# Designing a minibinder for a Myxococcia DUF3467 protein

A phenylalanine on a β-strand is the landmark of this site on the target, a DUF3467 domain-containing protein from Myxococcia. A 66-residue minibinder lays its own first strand alongside that strand and brings its first helix against the ring. All structures and binding effects here are model predictions, and experiments might show something different.

Target sequence: MHDDENTNSQPKRKKVKIEVDEAIAQGTYSNFGVVNHTDTEFVMDFIFVQPMDERAKVRSRIISSPRHAKRFLMALQDNVRRYEARFGPIEMPVGPPPNDPSVN

Starting binder: SNDNTDIVLFGPMPPKTFIRLLKGLFKTATKIQKKKLIKLGEQFYSFKPDPELAKIIEEGKADVAQ

Folding the sequences together gives this model.
Amino acid sequence: MHDDENTNSQPKRKKVKIEVDEAIAQGTYSNFGVVNHTDTEFVMDFIFVQPMDERAKVRSRIISSPRHAKRFLMALQDNVRRYEARFGPIEMPVGPPPNDPSVN
Amino acid sequence: SNDNTDIVLFGPMPPKTFIRLLKGLFKTATKIQKKKLIKLGEQFYSFKPDPELAKIIEEGKADVAQ
């Protein structure tokens, strides 16, 4: 095997090509997510909660094994770390409690 | 108890919409789920403060404390 597969030129041999049709390329708007697992599966729901409406519509559901969910988590974490290395830390909102002096 | 479910905000949501969602989720939430929802509510409050949301968060905390 030669390094011609790693040049700027296009692949010359059979490879799986990832294609995204136009309807999928627009993406799915989601403002809310639920992650859940059983002993055998992870279920990740991407949900849209409409303004002025209590209906919460699941726009996409991804089901994977625990091993594959963990691999996805690791890939996402690594990608976020590379993003932060280039563009700086992603600021996360501090969860300010409502002022409640009775809570410790 | 159902502590294998987690909830994440992915985008903007008006406070009234979030409040309705939180109230609905509280109705069927276990104690563990309610604790997670309270934390989510506090995160949302830090971004978009709202007096009604604050009241609902404090009511939820009181319920869980029992």

Each mutant is compared with the parent, the best design so far.

1. Binder Met13, in the loop after the first strand, rests against target Asn31 and Val49. What does M13Y do? Prediction: The mutant is less likely to bind, by the model. It has no reliable placement on the target, perhaps because a rigid ring cannot fit where flexible methionine does.

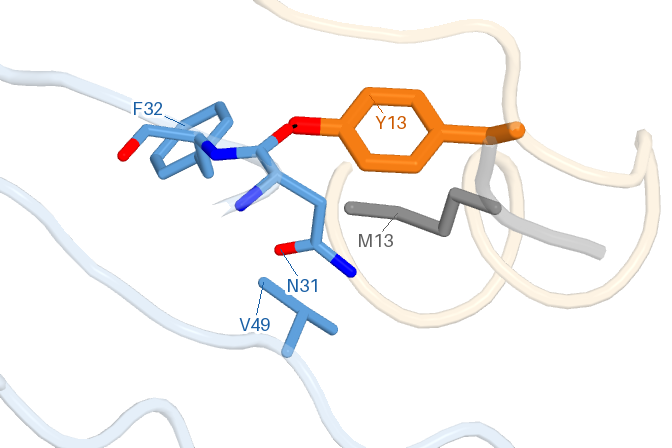
M13Y beside target Asn31, Phe32 and Val49, with the old side chain gray, the new one orange and target residues blue. The close-ups each come from a single predicted structure, whose polar contacts are dashed; the text counts only contacts that most of the models share.

2. Binder Asn4, just before the strand, touches target His37 and hydrogen-bonds to its backbone. How does N4L fare? Prediction: It is a poorer predicted binder, so Asn4 stays. Its pose is uncertain, but this loop position may prefer a polar side chain to a greasy one.

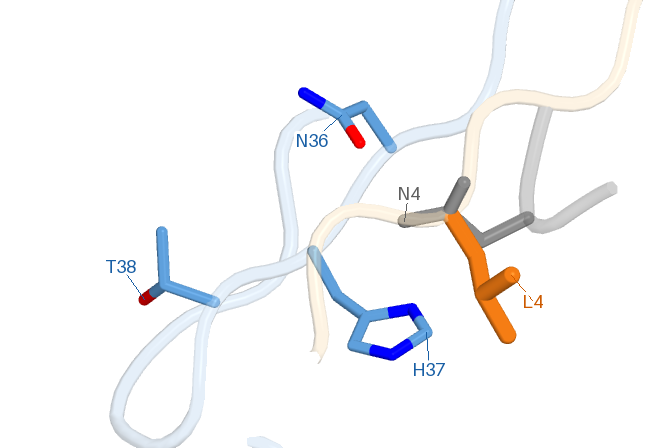
N4L near target Asn36, His37 and Thr38.

3. Phe47, in the binder's second helix, has no lasting contact with the target. What follows from F47E? Prediction: This mutant is a better predicted binder and becomes the parent. Glu47 lies against target Pro93, while binder Phe10 loses touch with target Gly33. The new contact may help, or a charged group may simply suit this position better than a ring.

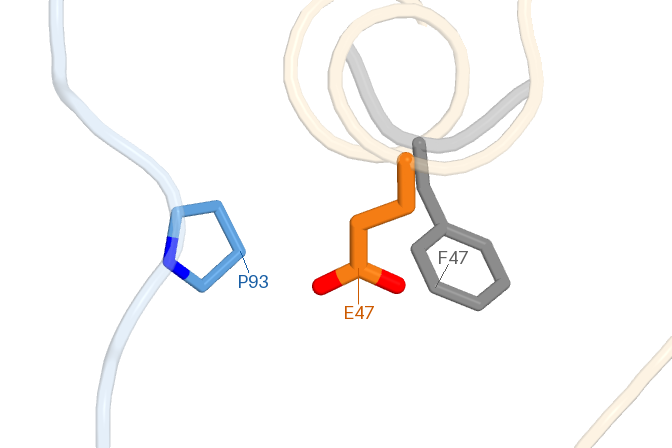
F47E with target Pro93.

4. Ile7, on the binder's strand, leans on target Phe32. What happens with I7F? Prediction: Binding is far more likely, by the model, and the edit is carried forward. Phe7 keeps the contact with target Phe32 and also reaches Val34. Alternate side chains of a strand point the same way, so these target residues probably form one hydrophobic patch that a broad ring can cover.

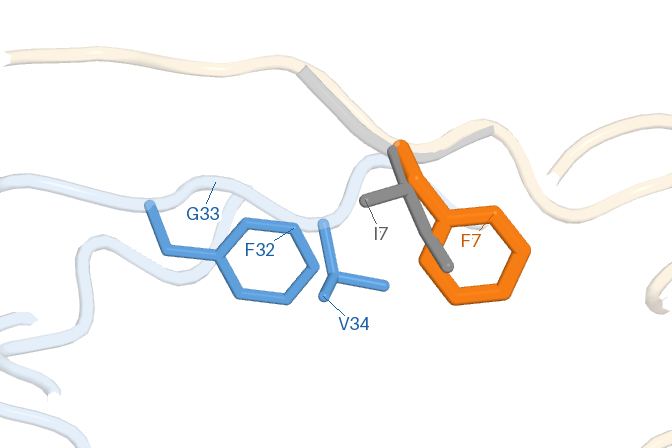
I7F beside target Phe32, Gly33 and Val34.

5. Binder Phe7 now spans target Phe32 and Val34. How does F7S compare? Prediction: The result is a far poorer predicted binder. Ser7 touches only Phe32, probably leaving much of the patch uncovered. New contacts from binder Phe10 to target Gly33, and from binder Leu40 to target Phe32, do not compensate.

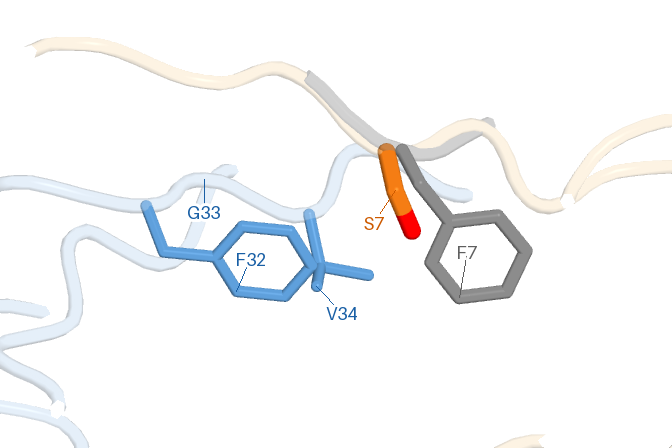
F7S beside target Phe32, Gly33 and Val34.

6. Leu21, in the binder's first helix, meets target Phe32 and Val49, while binder Phe7 covers Phe32 and Val34. What do F7D and L21I do together? Prediction: By the model, this mutant is far less likely to bind. No dependable pose emerges. A charge on the hydrophobic patch is a plausible cause, although the effect of L21I cannot be separated out.

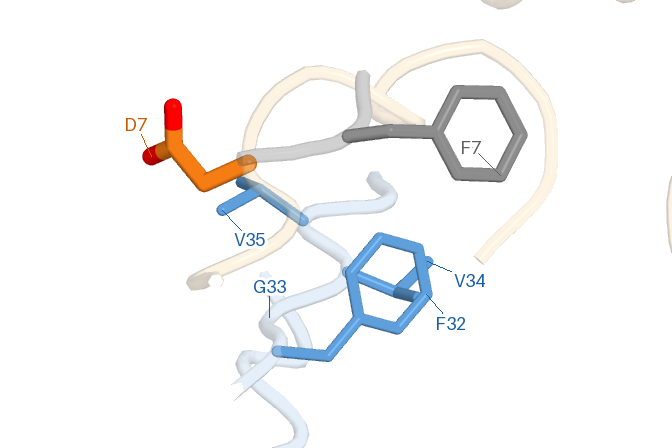
F7D, laid onto the parent's pose, with target Phe32, Gly33, Val34 and Val35.

7. The binder's loop residue Pro12 grazes target Tyr29 and Asn31, and Thr17 in its first helix contacts target Val49 and Pro51. What comes of P12L with T17I? Prediction: The pair makes a far poorer predicted binder. Leu12 still grazes Asn31, Ile17 keeps the same partners, and binder Phe10 trades target Ser30 for Gly33. These small shifts do not explain the drop, though losing proline might loosen the loop.

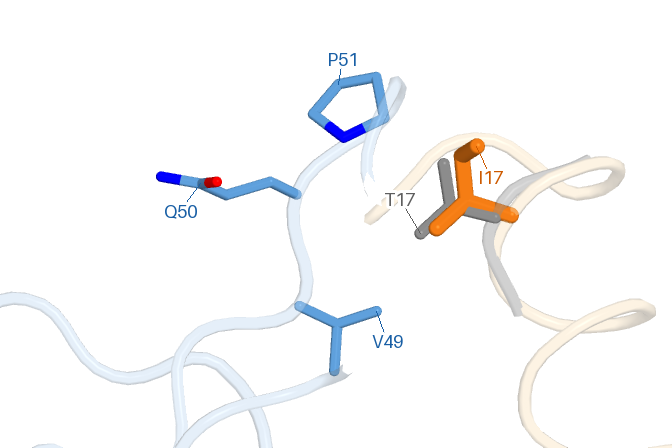
T17I near target Val49, Gln50 and Pro51.

8. Binder Leu21 sits against target Phe32 and Val49. Does L21M change anything? Prediction: The mutant is about as likely to bind, by the model, and the parent keeps leucine. Met21 touches the same residues, suggesting that either hydrophobic chain can fill the space.

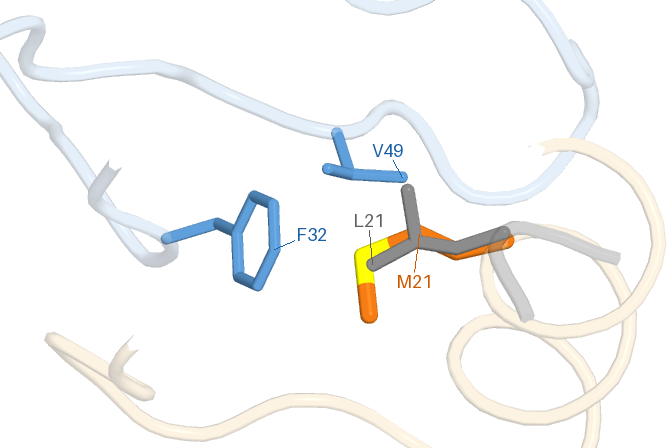
L21M with target Phe32 and Val49.

9. Glu42, in the binder's second helix, contacts target Pro97. What does the charge reversal E42R bring? Prediction: It is a comparable predicted binder, and the edit is not kept. Arg42 only brushes Val103 and Asn104 at the target's C-terminus, so the charge here seems to matter little.

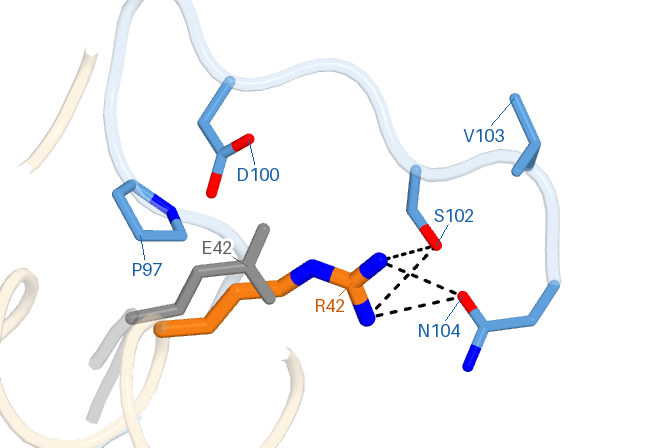
E42R with target Pro97, Asp100, Ser102, Val103 and Asn104.

10. Binder Asn4 hydrogen-bonds to target His37. At the strand's other end, binder Phe10 nestles among target Ser30, Asn31, Phe32 and Phe46, its backbone bonded to that of Asn31. How do N4S and F10L fare together? Prediction: The mutant is more likely to bind, by the model, and both edits pass into the parent. Ser4 keeps the bonds to the His37 backbone, while Leu10 retains the old contacts and adds target Gly33. The smaller side chains may fit more snugly, but neither edit can be credited alone.

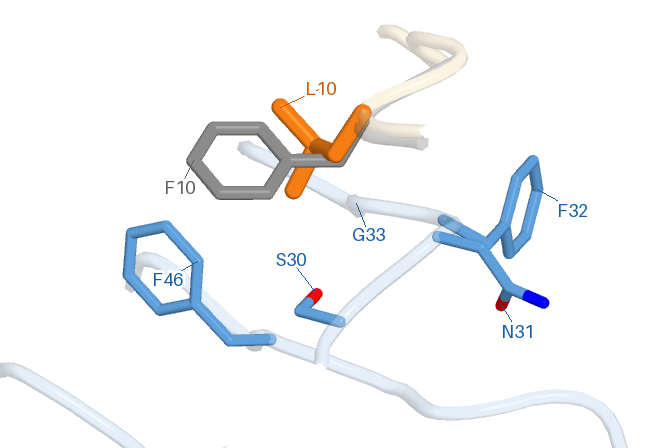
F10L among target Ser30, Asn31, Phe32, Gly33 and Phe46.

11. Asp6, on the binder's strand, pairs backbone to backbone with target Val35. What is the effect of D6W? Prediction: Tryptophan gives a far poorer predicted binder. The backbone hydrogen bond survives, so the contacts offer no explanation. The added bulk or the lost charge could be responsible.

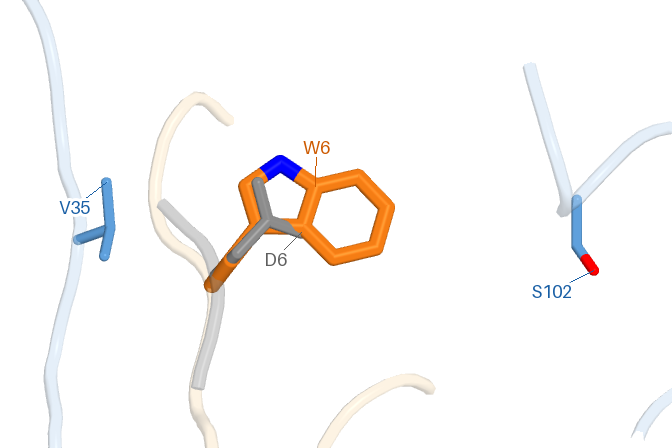
D6W with target Val35 and Ser102.

12. Binder Ser4 bonds to the backbone of target His37, and Gln43 in the binder's second helix just reaches target Pro93. What about S4T with Q43T? Prediction: The modelled likelihood of binding is about the same, so the parent stands. Thr4 still touches His37 but hydrogen-bonds to target Asn36 instead, and Thr43 settles against Pro93. Gains and losses may cancel.

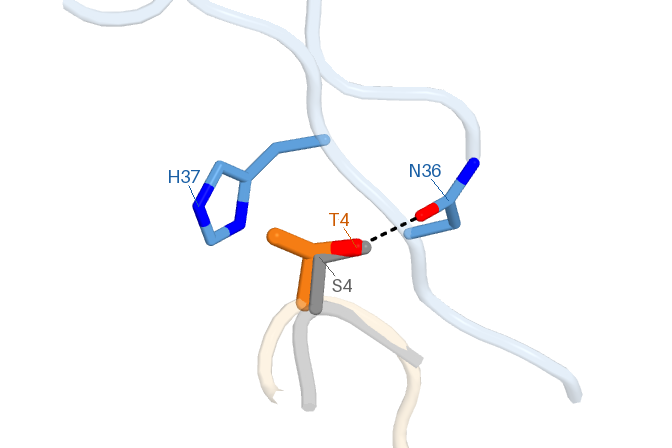
S4T beside target Asn36 and His37.

13. Val8, on the binder's strand, touches target Gly33 and pairs with its backbone, while binder Leu10 contacts target Ser30 through Gly33 and Phe46. Where do V8I and L10F lead? Prediction: This mutant is less likely to bind, by the model. Ile8 adds a contact with target Val35, and Phe10 loses Gly33. Together with mutant 10, this hints that leucine suits position 10 better, though neither comparison isolates it.

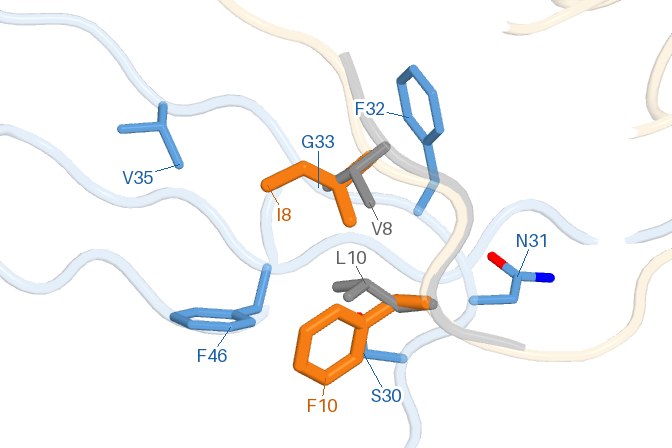
L10F and V8I with target Ser30, Asn31, Phe32, Gly33, Val35 and Phe46.

14. Binder Val8 lies across from target Gly33. What if V8T swaps one of its methyl groups for a hydroxyl? Prediction: Mutant and parent are similar predicted binders, and valine stays. Thr8 preserves both the backbone bond and the contact with Gly33, probably because it shares valine's branched, strand-favoring shape.

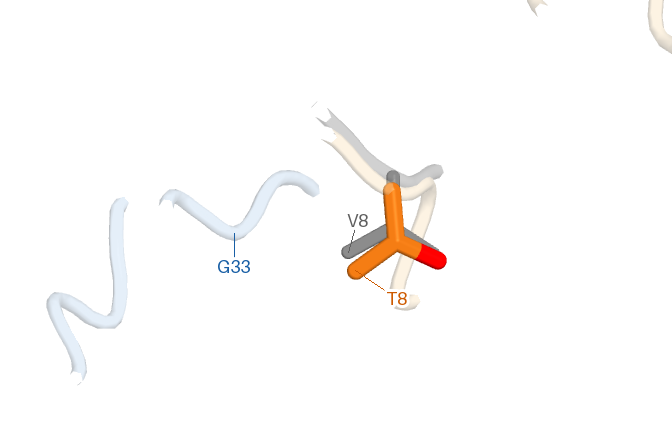
V8T beside target Gly33.

15. Binder Asp6 pairs with target Val35, and binder Phe7 lies over target Phe32 and Val34. How does D6K combined with F7I turn out? Prediction: Binding becomes far less likely, by the model. Lys6 keeps the backbone bond, but Ile7 no longer reaches Val34. Undoing the edit of mutant 4 could account for the drop, leaving the effect of lysine unknown.

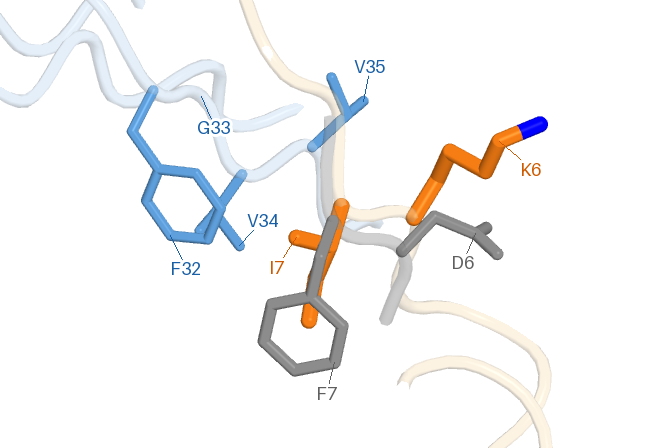
F7I and D6K with target Phe32, Gly33, Val34 and Val35.

16. The ring of binder Phe7 bridges target Phe32 and Val34. What does F7L do? Prediction: Leucine makes a poorer predicted binder, so Phe7 remains. Leu7 touches both target residues, but binder Leu21 loses contact with target Val49. Reaching Val34 is apparently only part of the story, and the flat aromatic surface may matter too.

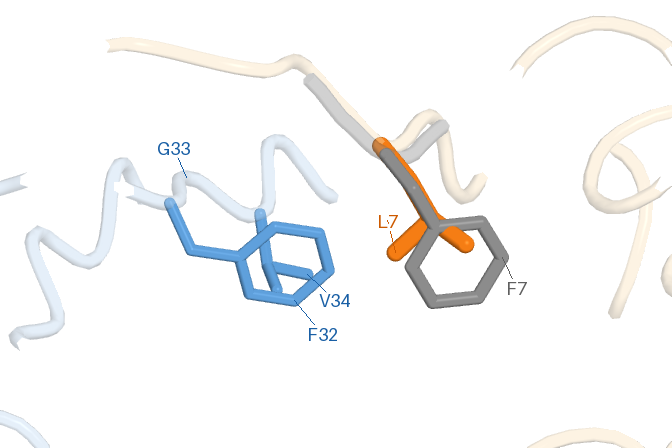
F7L beside target Phe32, Gly33 and Val34.

The best design overall is mutant 10, which carries N4S, I7F, F10L and F47E. It is a far better predicted binder than the start, and its interface is modelled with confidence.

Final binder: SNDSTDFVLLGPMPPKTFIRLLKGLFKTATKIQKKKLIKLGEQFYSEKPDPELAKIIEEGKADVAQ

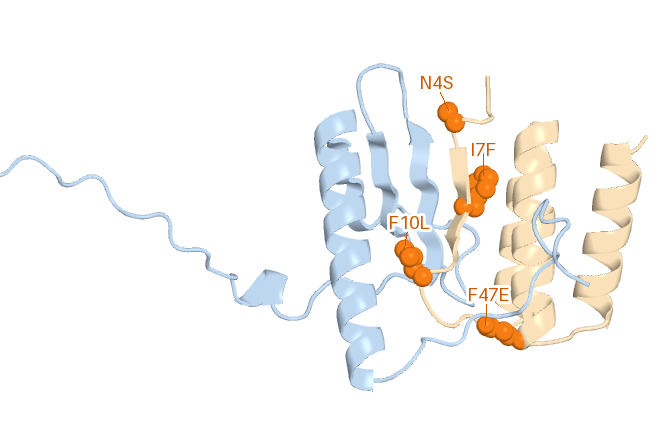
The final complex, with the target pale blue, the binder pale orange and side chains that differ from the start as orange spheres.

The predictions favor a binder that pairs with the target's strand, with backbone hydrogen bonds from binder Ser4, Asp6 and Val8 to target His37, Val35 and Gly33, respectively, and from binder Leu10 and Gly11 to target Asn31. The clearest side-chain preference is phenylalanine at binder position 7, over target Phe32 and Val34. Binder position 10, probably best as leucine, extends this hydrophobic cover, and binder Met13, Thr17, Leu21 and Leu25 continue it across target Phe32, Val49 and Pro51.

Elsewhere on the binder, the predictions favor a small polar residue at 4 and glutamate over phenylalanine at 47, and they tolerate threonine at 8, methionine at 21 and arginine at 42. They argue against smaller or polar residues at 7, tryptophan at 6, tyrosine at 13, leucine at 4, and P12L combined with T17I.